The starting design is a 74-residue minibinder that lies against its target, a DUF6968 domain-containing protein from Sorangium cellulosum, using its first and fourth helices. All structures and binding effects described here, however plausible, are computed predictions rather than measurements.

Target sequence: MHLPIAERELTLKRPDGTEQAIRVLLWKPEFRHERGWEVDFEIRGPGGEVTRSHGSGLDAFQALYGALHMIPILMDGLSALGQVSAHEDDWHWFPAIPQLTKPTPGKPHSE

Starting binder sequence: NLFLDFIRANVEHMADFREKVERGELTTEEEVREFFLKFLRENPGFVEHPRLREALKRLLDLMIWEFNVAKARQ

Here is the predicted structure of the unmutated complex.
Amino acid sequence: MHLPIAERELTLKRPDGTEQAIRVLLWKPEFRHERGWEVDFEIRGPGGEVTRSHGSGLDAFQALYGALHMIPILMDGLSALGQVSAHEDDWHWFPAIPQLTKPTPGKPHSE
Amino acid sequence: NLFLDFIRANVEHMADFREKVERGELTTEEEVREFFLKFLRENPGFVEHPRLREALKRLLDLMIWEFNVAKARQ
Repeated sequence: MHLPIAERELTLKRPDGTEQAIRVLLWKPEFRHERGWEVDFEIRGPGGEVTRSHGSGLDAFQALYGALHMIPILMDGLSALGQVSAHEDDWHWFPAIPQLTKPTPGKPHSE
Repeated sequence: NLFLDFIRANVEHMADFREKVERGELTTEEEVREFFLKFLRENPGFVEHPRLREALKRLLDLMIWEFNVAKARQ
């Protein structure tokens, strides 16, 4: 039973004027046998929905980058329902990460 | 409810992807890209929505990155 290392409260404002709470939670990096480093996150809401996933990496930093890369992807999904705002701004404050570190052998083409 | 479907579908896709990589069912970047294209074919509504389409480009980047992390650990 451990506390998240970061959290953010957001509001989803739908076109009909209703507002729903969203909460994003992030946990500390953990090394998991045969899977490597993982960083769990949760997106709570809208309504009673709870979404759980994680970032992965060879070390704790890479797993953090993975989680922070995935969260804005999912937030853009919510932004299609309406305005997702943090702290009364008109933005959720999860910027897209423009590029991940390229791997060494057989370099993949990525943008 | 396209948008809740988007979130659920992406999380499930990544879980399935990670399992297949771990089991050696996806072993090349070309196979990873084809697995992503299959996801797009199964979800044409996401591709038709401009914001969701742009987010899916970043999902592919994440998939390729995770594939290469898994290869480096072997």

Binder helix 1 runs from target A80 and L81, past the hydrophobic side chains of M70, I73, L74 and L78, to the strand carrying H54. Binder helix 4 follows the target's helical surface from S79 to Q62 and ends at its loop residue L58. Each variant is built on and compared with the template, the best design so far, which at first is this starting binder.

## Variant 1: R18H+R73K

The R18H+R73K mutant is expected to bind the target less avidly than the template. In the template, binder R18 hydrogen-bonds to the backbone and side chain of target H54, and binder R73 to the backbone of target R35. Shorter side chains may not reach these partners, but the variant cannot be placed reliably enough to tell. Neither edit is kept.

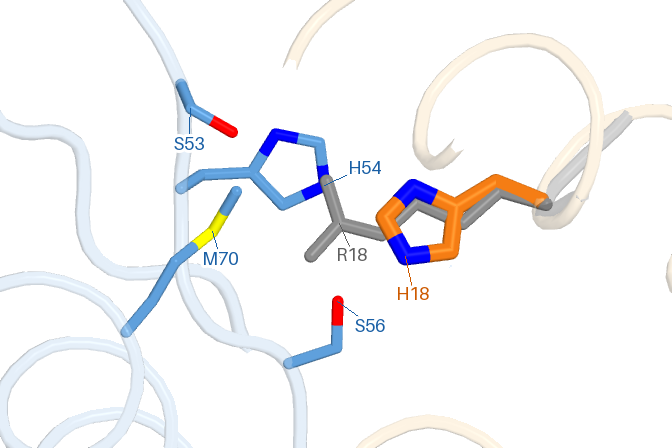
R18H, with the variant overlaid on the template's pose near target S53, H54 and S56; in close-ups, old side chains are gray, new ones orange and target residues blue. Dashes in these pictures mark polar contacts in a single prediction; the text follows the consensus of the predictions, so the two can differ.

## Variant 2: I7V+N10V

In the modelled complex, the I7V+N10V variant binds more favorably than the template. Binder V7 keeps target T51 but gives up L74 and L78, and binder L59 slips off target I73. Binder N10 only grazes the target, whereas V10 packs against target L74. A nonpolar side chain plausibly suits this hydrophobic patch better than an amide, though neither edit is tested alone. Both are carried forward.

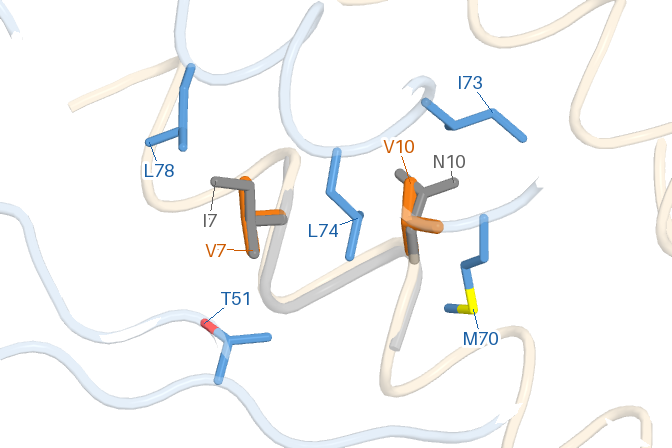
I7V+N10V beside target T51, M70, I73, L74 and L78.

## Variant 3: E22A+W65R

Against the target, the E22A+W65R form is predicted to perform better than the template. Binder W65 rests against target Q62 and L100; R65 instead hydrogen-bonds to the backbone of target S56 and Q62 and packs against Q62 and Y65. Arginine's long reach and hydrogen-bond donors suit exposed backbone carbonyls. E22A removes only a glancing contact with target E34 and R35, but may also contribute. Both edits join the template.

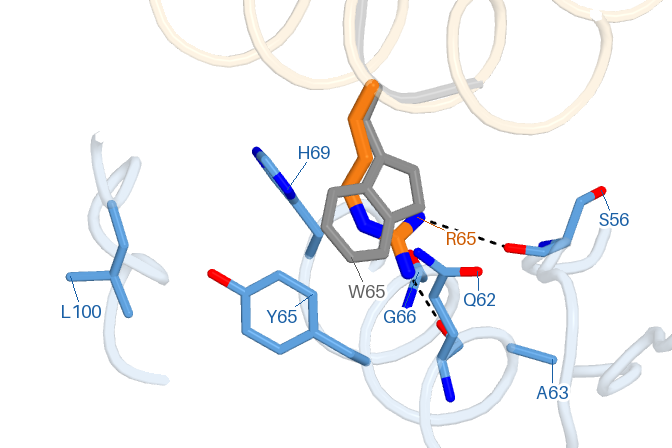
W65R among target S56, Q62, Y65 and L100.

## Variant 4: L62F+R65L

The binder bearing L62F+R65L is predicted to underperform the template by a wide margin. Binder F62 retains target H69 and M70 and adds G66. Binder L65 touches only target L100, and its side chain cannot replace arginine's hydrogen bonds. That loss is a likely cause, although contacts along helix 1 also shift. The template stands.

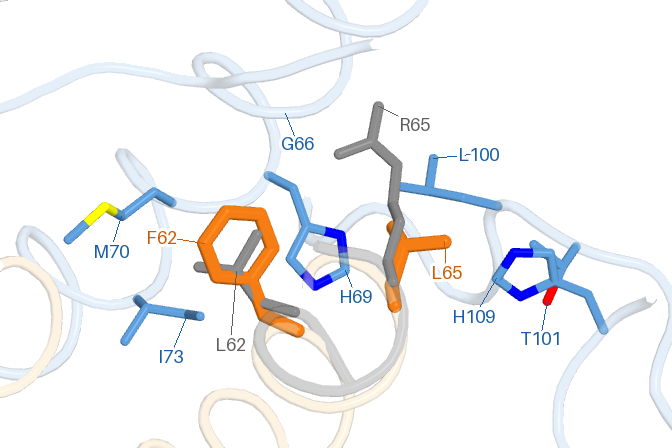
L62F+R65L near target G66, H69, M70 and L100.

## Variant 5: R51Y+D61T

For R51Y+D61T, predicted binding is far weaker than the template's. Binder R51 hydrogen-bonds to the backbone of target S79, while Y51 simply leans on target A80. D61T loses the contact with target Q99, and binder R58 loses its hold on target H69 and A96. Helix 4 may therefore be loosened along its length. Both edits are dropped.

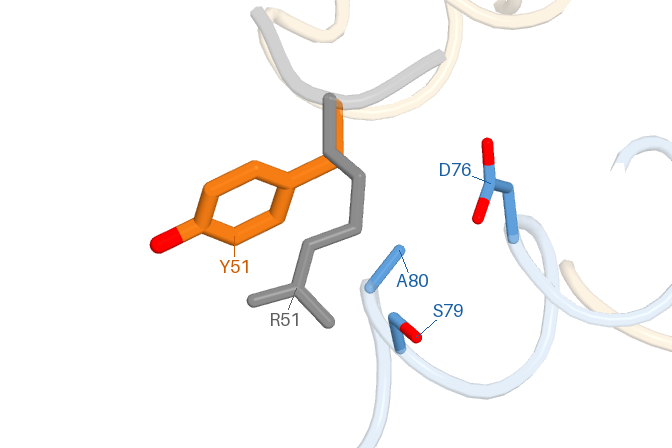
R51Y beside target D76, S79 and A80.

## Variant 6: F6A+R51Y

Computed against the template, F6A+R51Y is negative for binding. The ring of binder F6 covers target I73 and G77, whereas A6 makes no lasting contact. Binder Y51 touches target S79 without arginine's hydrogen bond. Either loss could matter, and new contacts from binder F3 to target I22, G45 and P46 apparently do not compensate. The template is unchanged.

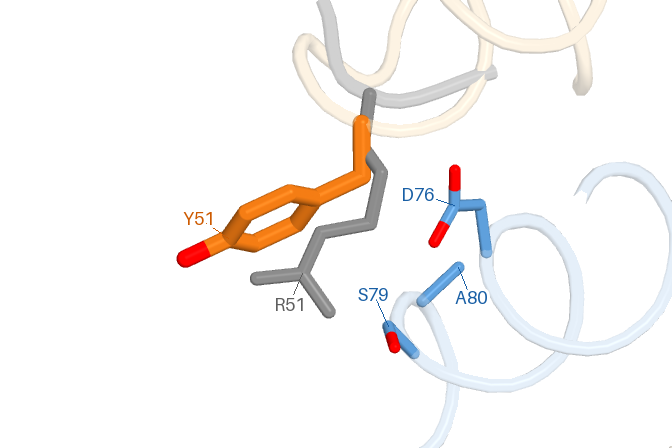
R51Y in this variant, with target D76, S79 and A80.

## Variant 7: R65E+E66L

The R65E+E66L mutant is expected to bind far less avidly than the template. Its placement is uncertain, so only the old contacts offer guidance. Binder E66 merely brushes target H54 and S56, but binder R65 donates hydrogen bonds to the target backbone, which a charged glutamate side chain cannot do. That may explain the decline, and the pair is discarded.

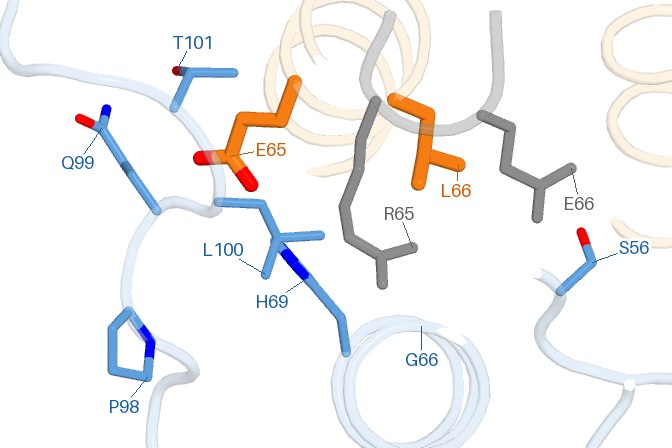
R65E+E66L near target S56, G66, H69 and L100.

## Variant 8: R18G+L62V

In the modelled complex, R18G+L62V binds far less favorably than the template. Binder G18 loses arginine's hydrogen bonds to target S53 and H54, and glycine may also destabilize the helix. The shorter binder V62 keeps target M70 but not H69, while binder F6 and R58 lose contacts too. With both helices affected, the cost cannot be assigned to one edit. Neither is kept.

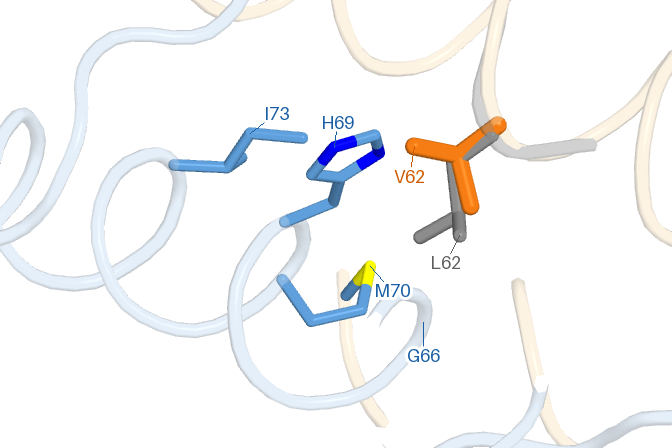
L62V facing target G66, H69, M70 and I73.

## Variant 9: A55V+R58W

The A55V+R58W form is predicted to perform far worse than the template. Binder A55 and R58 both sit against target I73, and R58 also forms a salt bridge with target D76. Tryptophan cannot supply that charge, and both replacements add bulk that may crowd the site. No dependable pose is available to check these ideas. The template stays.

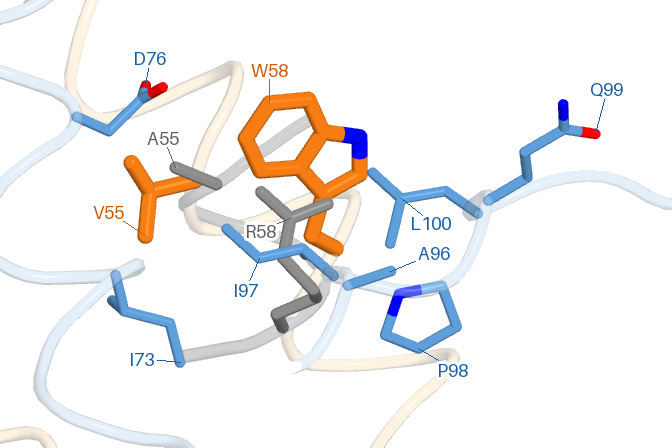
A55V+R58W near target I73, D76 and A96.

## Variant 10: A55K

The binder bearing A55K is predicted to fall far short of the template. Binder A55 tucks its methyl group against target I73, whereas K55 lies against target D76 without forming a salt bridge. The position seems to need a small side chain, which also fits the variant containing A55V. A nearby opposite charge does not guarantee a gain, and the edit is dropped.

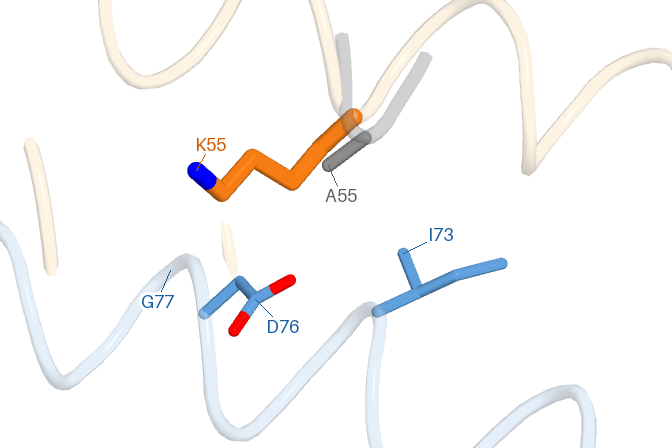
A55K beside target I73, D76 and G77.

## Variant 11: L59W+D61Y

For L59W+D61Y, computed binding is far weaker than the template's. Binder W59 packs against target I73, which leucine only skims, and binder Y61 contacts target L100 where aspartate meets Q99. These contacts do not readily explain so large a decline. Binder R58 does lose its backbone hydrogen bond with target H69, hinting that the added bulk displaces the helix. Neither edit is retained.

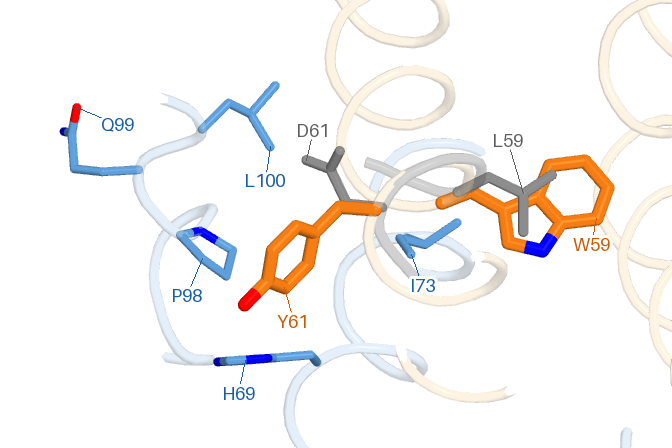
L59W+D61Y with target H69, I73, Q99 and L100.

## Variant 12: R65W

Computed against the template, R65W is negative for binding. The restored binder tryptophan packs against target Q62, G66 and L100 but lacks arginine's hydrogen bonds to the target backbone at S56 and Q62. Because binder A22 remains, this reversion isolates position 65 and supports a benefit from arginine itself, probably through those bonds. R65 stays in the template.

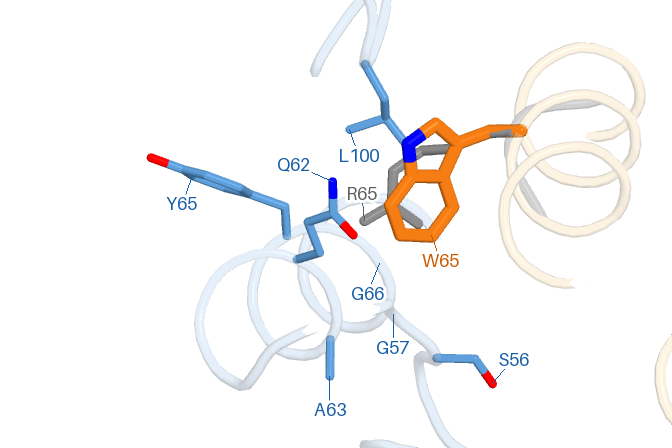
R65W among target S56, Q62, G66 and L100.

## Variant 13: F3G

The F3G mutant is expected to bind the target far more avidly than the template. Binder F3 packs against target A80 and L81, while G3 hardly reaches that surface, and binder L4 gains a contact with target E49. The contacts alone do not account for a gain this large. Removing the ring may let the start of helix 1 settle more comfortably. F3G is carried forward.

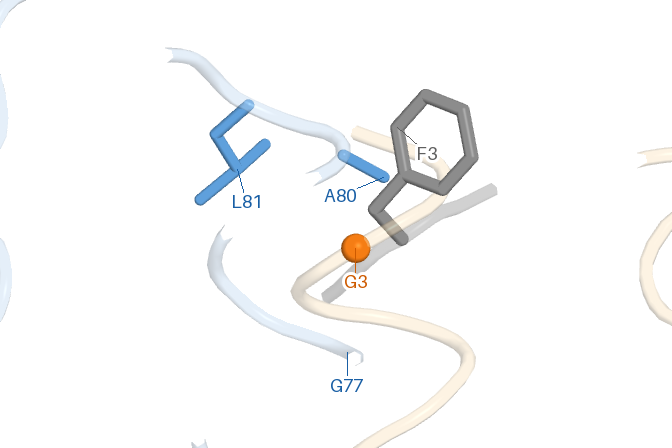
F3G beside target G77, A80 and L81.

## Variant 14: L62F

In the modelled complex, L62F binds about as favorably as the template. Binder F62 again adds target G66 to H69 and M70. Elsewhere, binder E66 gains hydrogen bonds to target S56, while binder V69 loses target L58. The ring appears tolerated, which points to R65L as the costly edit in variant 4, although the template has since changed. The binder keeps L62.

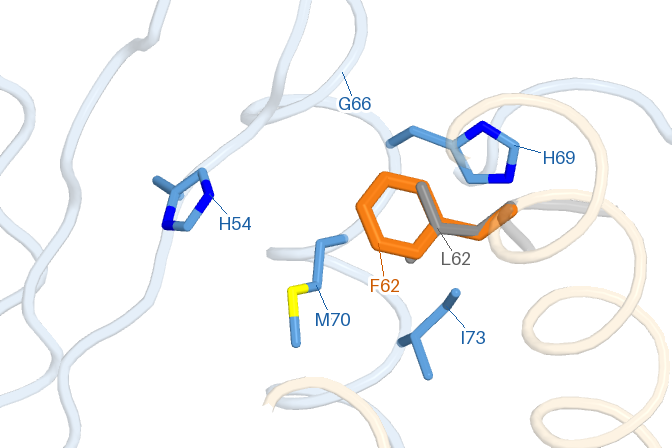
L62F facing target G66, H69 and M70.

## Variant 15: R18P+A72P

The R18P+A72P form is predicted to perform far worse than the template. Binder P18 touches target S56 but lacks arginine's hydrogen bonds to target S53 and H54, and binder P72 leaves target L58. Proline has no backbone amide hydrogen to donate within a helix, so distortion may explain why distant contacts shift as well. Both edits are discarded.

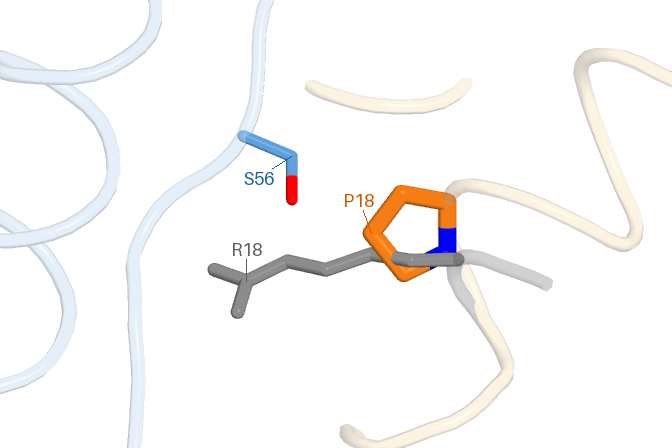
R18P near target S56, with the template binder overlaid on the new pose.

## Variant 16: R51V

The binder bearing R51V is predicted to perform much like the template. In the current template, binder R51 rests on target S79 without a hydrogen bond, and V51 rests on target D76 instead. Exchanging one packing contact for another seems to cost little, so arginine looks dispensable here. With no clear gain, the template retains R51.

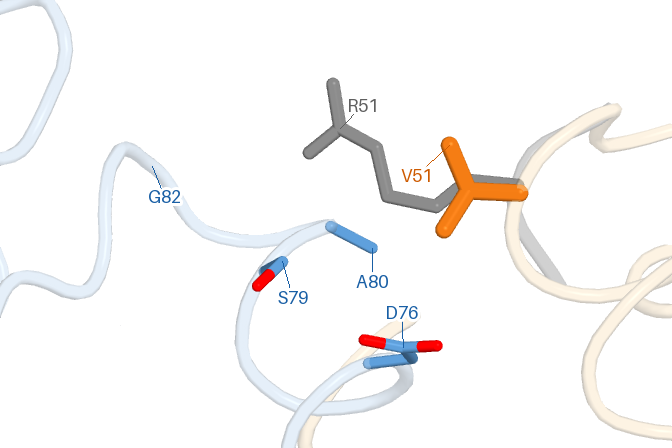
R51V beside target D76, S79 and A80.

## Variant 17: L52R+A72S

For L52R+A72S, predicted binding is weaker than the template's. Binder L52 packs against target G77, while R52 hydrogen-bonds to that residue's backbone and touches target A80. Binder S72 preserves alanine's contact with target L58, but binder R73 loses target G36. The contacts, which include gains elsewhere, give no clear explanation; the cost of removing water from more polar side chains may contribute. Neither edit is kept.

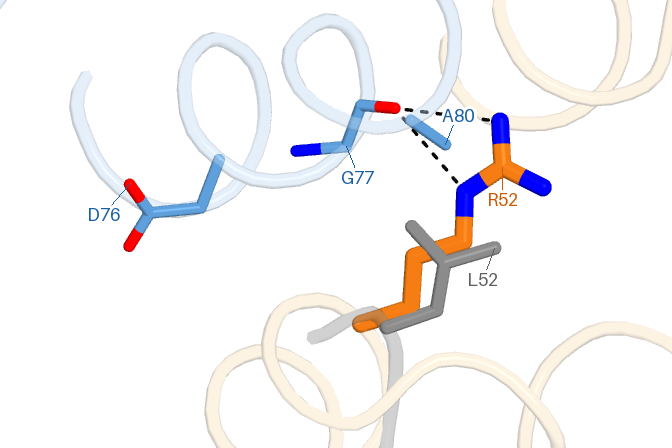
L52R beside target D76, G77 and A80.

## The resulting design

The best design overall carries F3G+I7V+N10V+E22A+W65R. It is predicted to bind far better than the starting design, and its interface is modelled with confidence.

Final binder sequence: NLGLDFVRAVVEHMADFREKVARGELTTEEEVREFFLKFLRENPGFVEHPRLREALKRLLDLMIREFNVAKARQ

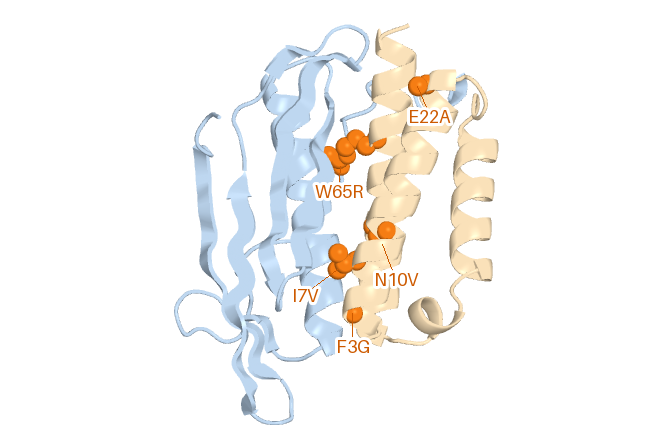
The whole final complex, with the target pale blue, the binder pale orange and side chains that differ from the start as orange spheres.

## What this target wants from a binder

On binder helix 1, the predictions favor glycine over phenylalanine at position 3, followed by a hydrophobic face. Binder F6 covers target I73 and G77, the valines at 7, 10 and 11 gather around target L74, and binder M14 meets target M70. Polar residues flank this face: binder R8 forms a salt bridge with target E49, and binder R18 hydrogen-bonds to target S53 and H54. Every variant replacing R18 fares worse, though each carries a second edit.

On helix 4, they favor a small alanine at 55, an arginine at 58 that can pair with target D76, and leucine or phenylalanine at 62 against target H69 and M70. Arginine is preferred to tryptophan at binder position 65, although in the final model it only packs against target Y65, so its hydrogen bonds may not persist. Binder V69 and A72 provide compact nonpolar contacts with target L58, while binder position 51 accepts arginine or valine.

The clearest thing to avoid is lysine at binder position 55. Paired edits also argue, less directly, against prolines in these helices, leucine or glutamate at 65, tryptophan at 58, and large aromatics at 59 and 61. Overall, the predictions favor modestly sized nonpolar side chains over the target's hydrophobic patch, with arginines reaching the polar groups around it.